User: The target is a bacterial MaoC-like domain-containing protein: MPPTHISIDRSLTQAEFDLFARLSGDDNPIHVDPDFSSRTRFGRTVAHGLFLCSILRGLAGQVRPGSRQVSKDVRFPAPTYTGEMMRFSAELVEEADGVAQVAVKAERVADGVVTCEGMFEMGAAA

The starting nanobody, numbered sequentially, is: QVQLQESGGGLVQAGGSLRLSCAASGSLDDYINLGWYRQAPGKQRELVAAILLDFFTKYANSVKGRFTISRDNAANTVYLQMNSLKPEDTAVYYCNVVRRSEGGALEEYWGQGTQVTVSS

Modelled complex:
Amino acid sequence: MPPTHISIDRSLTQAEFDLFARLSGDDNPIHVDPDFSSRTRFGRTVAHGLFLCSILRGLAGQVRPGSRQVSKDVRFPAPTYTGEMMRFSAELVEEADGVAQVAVKAERVADGVVTCEGMFEMGAAA
Amino acid sequence: QVQLQESGGGLVQAGGSLRLSCAASGSLDDYINLGWYRQAPGKQRELVAAILLDFFTKYANSVKGRFTISRDNAANTVYLQMNSLKPEDTAVYYCNVVRRSEGGALEEYWGQGTQVTVSS
């Protein structure tokens, strides 16, 4: 029986940011260049928003196995850095007409700061 | 653990077509990226085409309009249709898969490569 709520705690690495930049084609130096990023208001490299969404999509798929992501509506209230323990979560909110509404969130464990949050729609493709 | 095997390469005259296949022998659950790369003698490996997160298809500028990446989820297979081939497309072509492990980390897998040779 699939869970209605799932979370995973993990930290992210620069190697993952670099790989995702290559895969996405978004190699903006704020994601991949620590020297450049040290001079920004962030002070260090930050994750791509889409990379965070890829993690959350995996969790949403565990909430609704066999589904595909139909849409997303998310915001990024704060940056996500490497090396900090993050909690990624997905929660089934409701289901109607073959579509599940899954609330998703990424938050820093140490201080509870939310770095990504919103809603994924997961279709019943299975 | 995913293992990838490319096939469909060979010798073809300029202007011809080939279709490359990449069969996966393991699970592609929670994949992030499916792609084709190529490497010509004496050159760096370069991206040819990729499907990112089921939503985004990306092509190298040199192959746009001539190559098409696709996949068959039921067959665990990724394809590269190559039309209007040119001698500069001569290279070893590699299949690449990036997936997320159970622990959430990204894992990258490469095939062994298949030779494509385009004669003028």
């Amino acid at each position: 029986m699939p869970p209605t709520h799932i979370s995973i705690d993990r930290s992210l690495t620069q190697a993952e940011f670099d790989l995702f930049a290559r895969l996405s084609g978004d190699d903006n130096p704020i994601h991949v260049d620590p020297d450049f990023s040290s001079r920004t208001r962030f002070g260090r490299t930050v994750a791509h928003g889409l990379f965070l969404c890829s993690i959350l999509r995996g969790l949403a798929g565990q909430v609704r196995p066999g589904s595909r992501q139909v849409s997303k509506d998310v915001r990024f209230p704060a940056p996500t850095y490497t090396g900090e323990m993050m909690r990624f979560s997905a929660e089934l909110v409701e289901e109607a007409d073959g579509v599940a509404q899954v609330a998703v969130k990424a938050e820093r464990v140490a201080d509870g700061v939310v770095t990504c949050e919103g809603m994924f729609e997961m279709g019943a493709a299975a | 653990q995913v293992q990838l095997q490319e096939s469909g390469g060979g010798l073809v005259q300029a202007g011809g077509s080939l279709r490359l296949s990449c069969a996966a022998s393991g699970s592609l659950d929670d994949y992030i990226n499916l792609g084709w790369y190529r490497q010509a003698p004496g050159k760096q490996r370069e991206l040819v085409a990729a499907i990112l997160l089921d939503f985004f298809t990306k092509y190298a500028n040199s192959v746009k309009g001539r190559f098409t990446i696709s996949r068959d989820n039921a067959a665990n297979t990724v394809y590269l249709q190559m039309n209007s081939l040119k001698p500069e497309d001569t290279a070893v072509y590699y299949c690449n898969v990036v997936r997320r492990s159970e622990g959430g980390a990204l894992e990258e897998y490469w095939g062994q490569g298949t030779q494509v040779t385009v004669s003028s």

All structures and outcomes here come from computed predictions, not from measurements.

What happens with L53→V/V98→F/E102→L in the nanobody?

Reply: L53 in CDR2 rests on the target's L50 and S54. In CDR3, V98 touches target L23, while E102 has no stable partner. This mutant ranks far lower than the start, with no reliable binding mode predicted. Phenylalanine may crowd L23, but the changes cannot be judged separately.

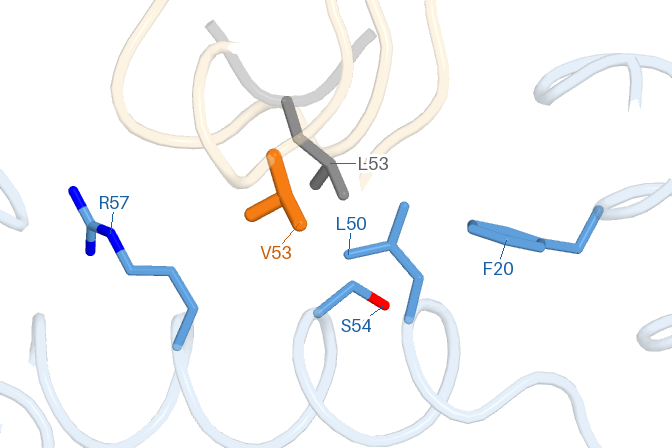
L53→V near target F20, L50, S54 and R57, with the old side chain gray, the new one orange and target residues blue. These views use one predicted model apiece and draw its polar contacts as dashes; the discussion ignores those that don't recur across predictions.

User: What about D30→S/I32→A/L52→D?

Reply: In CDR1, D30 grazes target R57 and G58, and I32 meets F20; L52 in CDR2 covers L23 and S24. Computed binding drops sharply, and the model cannot place the nanobody with confidence. Shrinking one hydrophobic side chain and charging another probably leaves the F20/L23 patch poorly covered.

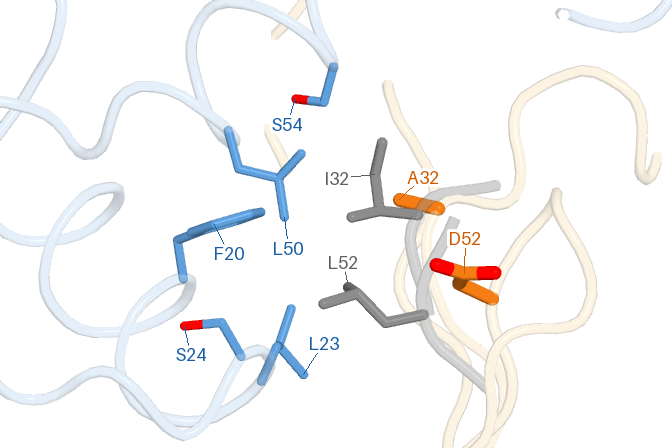
L52→D and I32→A, overlaid on the earlier pose, near target F20, L23 and S24.

User: And D30→E/F56→Y?

Reply: D30 is peripheral, and F56 in CDR2 lies against target L50. The mutant ranks about level with the start. E30 finds no lasting partner and Y56 still meets L50, so retaining the aromatic ring seems sufficient.

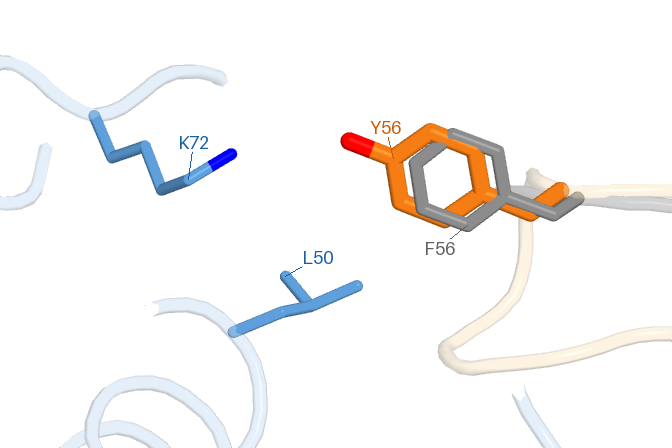
F56→Y beside target L50 and K72.

User: How does N33→M/A105→G/L106→F fare?

Reply: N33 in CDR1 touches target L23. In CDR3, A105 skims R10 and E16, and L106 nestles against L19 and F51. This mutant is far inferior by the score and has no dependable predicted arrangement. The larger side chains may not fit, or glycine may loosen the loop.

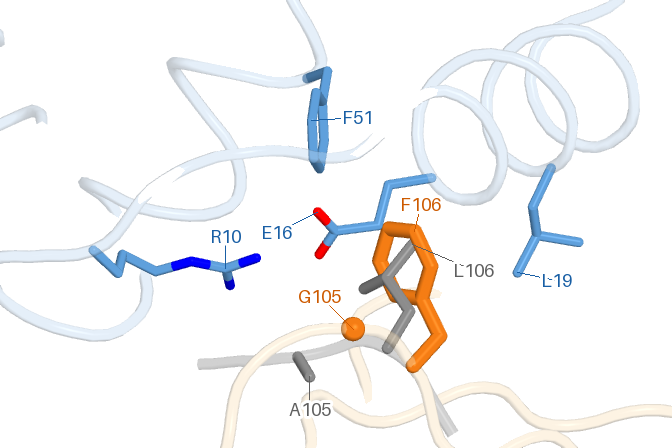
L106→F and A105→G near target R10, E16, L19 and F51.

User: What does D30→Y/D54→I/F55→Y do?

Reply: D30 hardly reaches the target, whereas in CDR2, D54 forms a salt bridge with target R57 and F55 touches Q69. Computed binding falls steeply, leaving the complex uncertain. Depriving R57 of its acidic partner is a plausible cause, though untested alone.

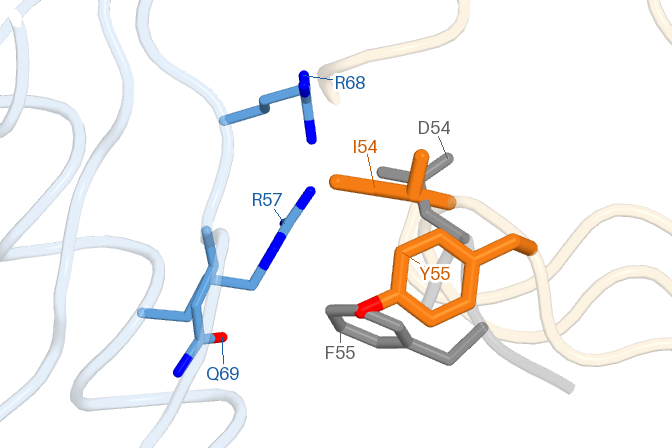
F55→Y and D54→I, overlaid on the earlier pose, near target R57, R68 and Q69.

User: What about R100→K?

Reply: R100 in CDR3 hydrogen-bonds to target S54 and leans on I55, close to the similarly charged R10. The mutant ranks much lower, with no convincing placement. Lysine may keep the repulsion while lacking the reach and flat tip that let arginine compensate.

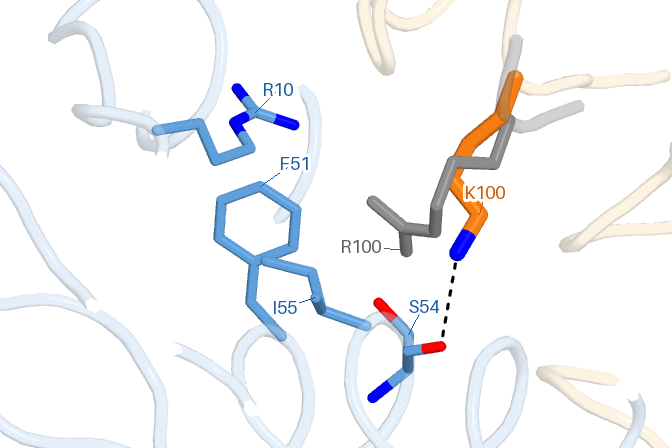
R100→K among target R10, F51, S54 and I55.

User: And R100→L/G104→L?

Reply: R100 has those same contacts, while G104 in CDR3 offers only a backbone hydrogen bond to target R10. Computed binding goes up, making this the current lead. L100 keeps the I55 contact, giving up both the S54 bond and the charge near R10. L104 retains the backbone bond and reaches target I8, I55, G58 and L59. Added hydrophobic burial and reduced repulsion may both help.

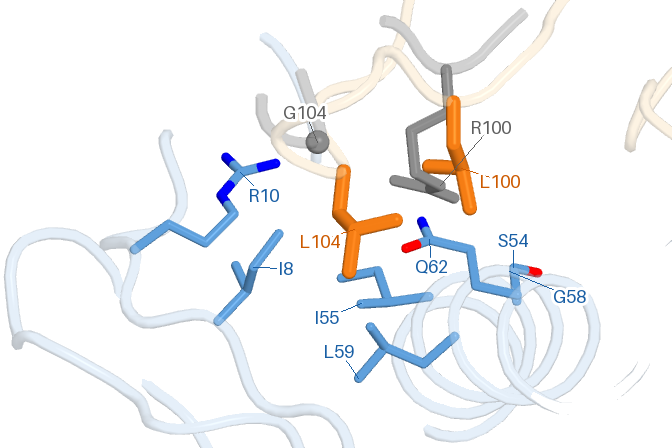
G104→L and R100→L near target I8, R10, I55, G58 and L59.

User: How does N33→A/S101→N/A105→R compare with that lead?

Reply: N33 meets target L23, S101 in CDR3 has no regular contact, and A105 brushes R10 and E16. The ranking is essentially unchanged, so the lead stays. A33 still touches L23, and N101 remains unengaged. R105 lies against R10, where like charges may cancel the benefit of packing.

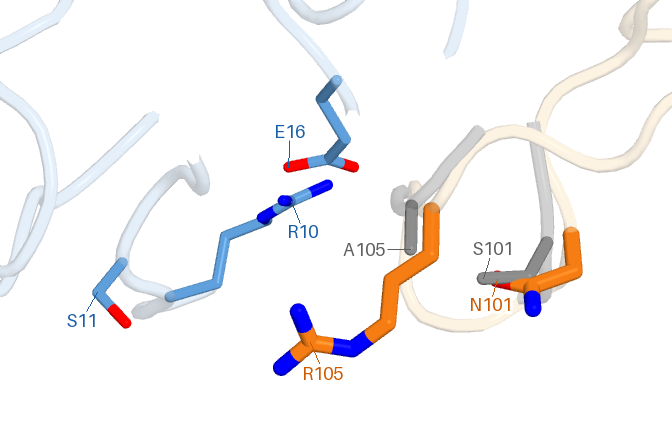
A105→R and S101→N near target R10, S11 and E16.

User: What happens with K58→R?

Reply: The nanobody's K58, in CDR2, only skirts target R22, S24 and G25. This mutant is superior by the score and becomes the current lead. R58 hydrogen-bonds to the backbone of R22 and L23 and rests on S24, although nanobody L52 loses its L23 contact. Arginine's branched tip probably suits the carbonyls exposed at this helix end.

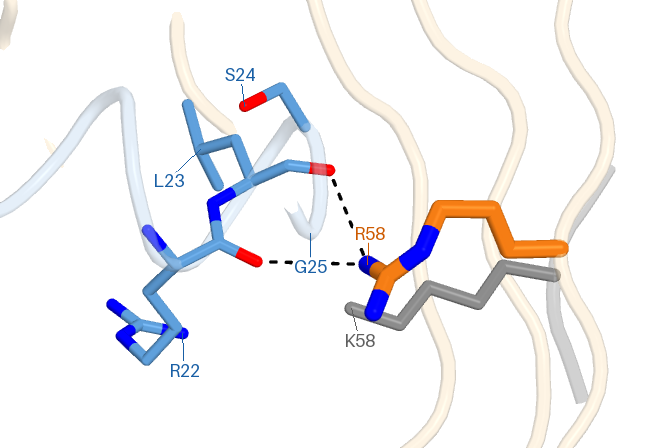
K58→R beside target R22, L23, S24 and G25.

User: What about I32→V/A105→R?

Reply: In the current lead, I32 touches target S54, and A105 still grazes R10 and E16. Computed binding holds about steady, and neither change is kept. V32 preserves the S54 contact, suggesting a shorter side chain suffices, while R105 again meets R10 without evident gain.

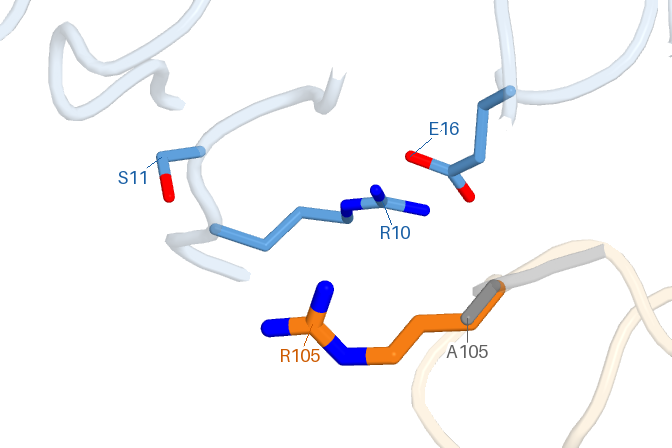
A105→R near target R10, S11 and E16.

User: And R58→K/E108→Y?

Reply: R58 holds the backbone of target R22 and L23. E108 in CDR3 makes a salt bridge with R22 and touches L19. The mutant ranks far below the lead, with no trustworthy predicted complex. Earlier designs tolerate K58, so losing the salt bridge probably adds to the cost of reverting.

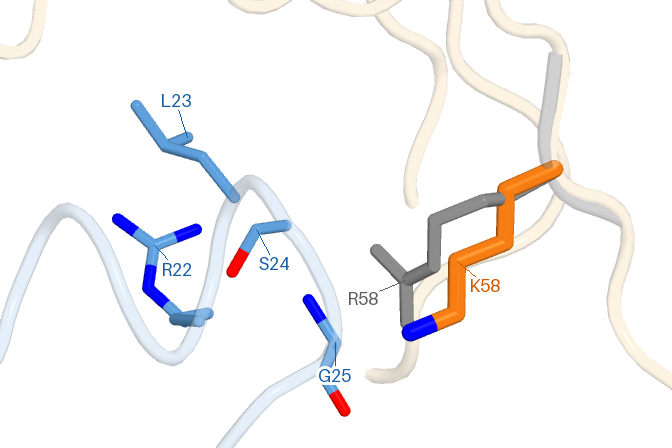
R58→K, overlaid on the earlier pose, near target R22, L23, S24 and G25.

User: How about R58→K/N96→Y/L106→R?

Reply: R58 makes those backbone bonds, and N96 in CDR3 only brushes target R22. L106 sits against E16, L19 and F51, with a backbone hydrogen bond to E16. Computed binding goes down heavily, and no clear placement emerges. A charge beside L19 and F51 is likely unfavorable, though the other changes may contribute.

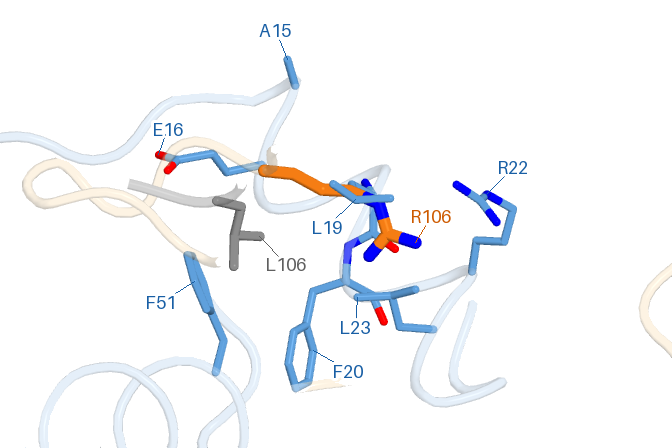
L106→R, overlaid on the earlier pose, near target E16, L19 and F51.

User: What does N33→A/A105→G do?

Reply: N33 contacts target L23, and A105 lightly touches R10 and E16. This mutant is inferior by the score. Both positions keep those contacts, but nanobody L106 loses its backbone bond to E16, and E108 leaves L19. Since A33 is tolerated in an earlier mutant, glycine loosening CDR3 is the likelier explanation.

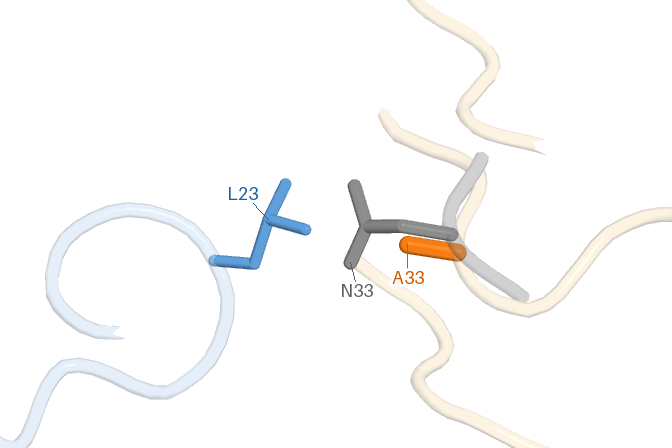
N33→A beside target L23.

User: And R58→W/L100→H?

Reply: R58 bonds to the backbone of target R22 and L23, and L100 rests on I55. The mutant ranks lower than the lead. W58 just lies against G25, while H100 keeps I55 and hydrogen-bonds to S54. Nanobody L53 and F56 gain contacts with target C53 and K72, but N33 loses L23, L52 loses F20, and L106 loses its E16 bond. The gains apparently cannot replace those contacts and arginine's backbone bonds.

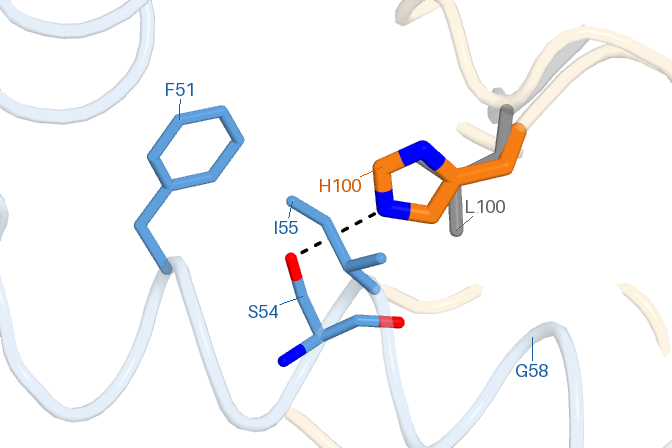
L100→H near target F51, S54, I55 and G58.

User: What happens with L53→D/E102→R/A105→R?

Reply: L53 lies on target L50 and S54, E102 grazes I8, and A105 skims R10 and E16. Computed binding rises, and this becomes the current lead. D53 hydrogen-bonds to S54 and forms a salt bridge with R57. R102 makes a backbone hydrogen bond to Q62, R105 rests on R10 despite their like charges, and nanobody L104 now reaches F88. Because earlier mutants with R105 rank level, the new polar contacts at 53 and 102 are the likelier source of the gain.

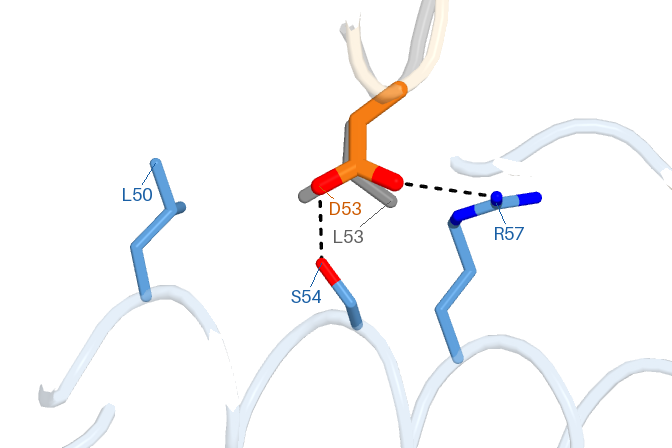
L53→D near target L50, S54 and R57.

User: Which design is best overall?

Reply: That lead, carrying L53→D/K58→R/R100→L/E102→R/G104→L/A105→R, ranks far higher than the start and has a confidently predicted interface: QVQLQESGGGLVQAGGSLRLSCAASGSLDDYINLGWYRQAPGKQRELVAAILDDFFTRYANSVKGRFTISRDNAANTVYLQMNSLKPEDTAVYYCNVVRLSRGLRLEEYWGQGTQVTVSS

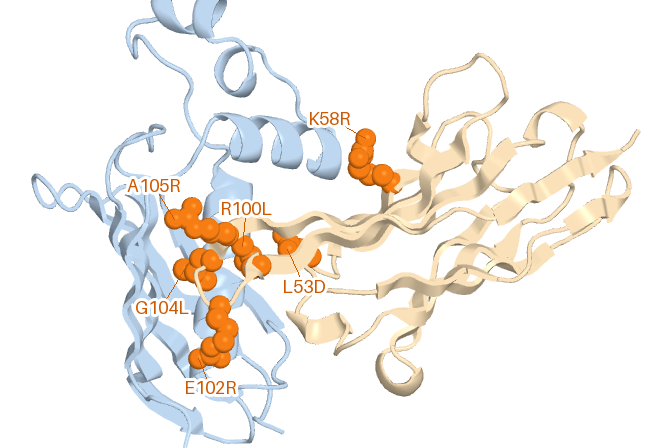
The whole final complex, with the target pale blue, the nanobody pale orange and side chains that differ from the start as orange spheres.

User: What does this target want from a binder?

Reply: The predictions favor hydrophobic side chains over the target's helices: nanobody L100 on I55, L104 among I8, I55, L59 and F88, L106 on L19 and F51, L52 and V98 around L23, and an aromatic residue at 56 on L50.

They also favor matched polar partners: an acid for target R57, supplied by D53 in the best design, E108 and Y37 for R22, and R58 for the backbone of R22 and L23. Backbone hydrogen bonds involving nanobody 102, 104 and 106 tie CDR3 to Q62, R10 and E16.

The predictions disfavor lysine at 100 and prefer arginine to lysine at 58. With less certainty, since these changes come in combinations, they argue against charges at 52 or 106, bulky rings at 58, 98 or 106, glycine at 105, and leaving target R22 or R57 without an acidic partner.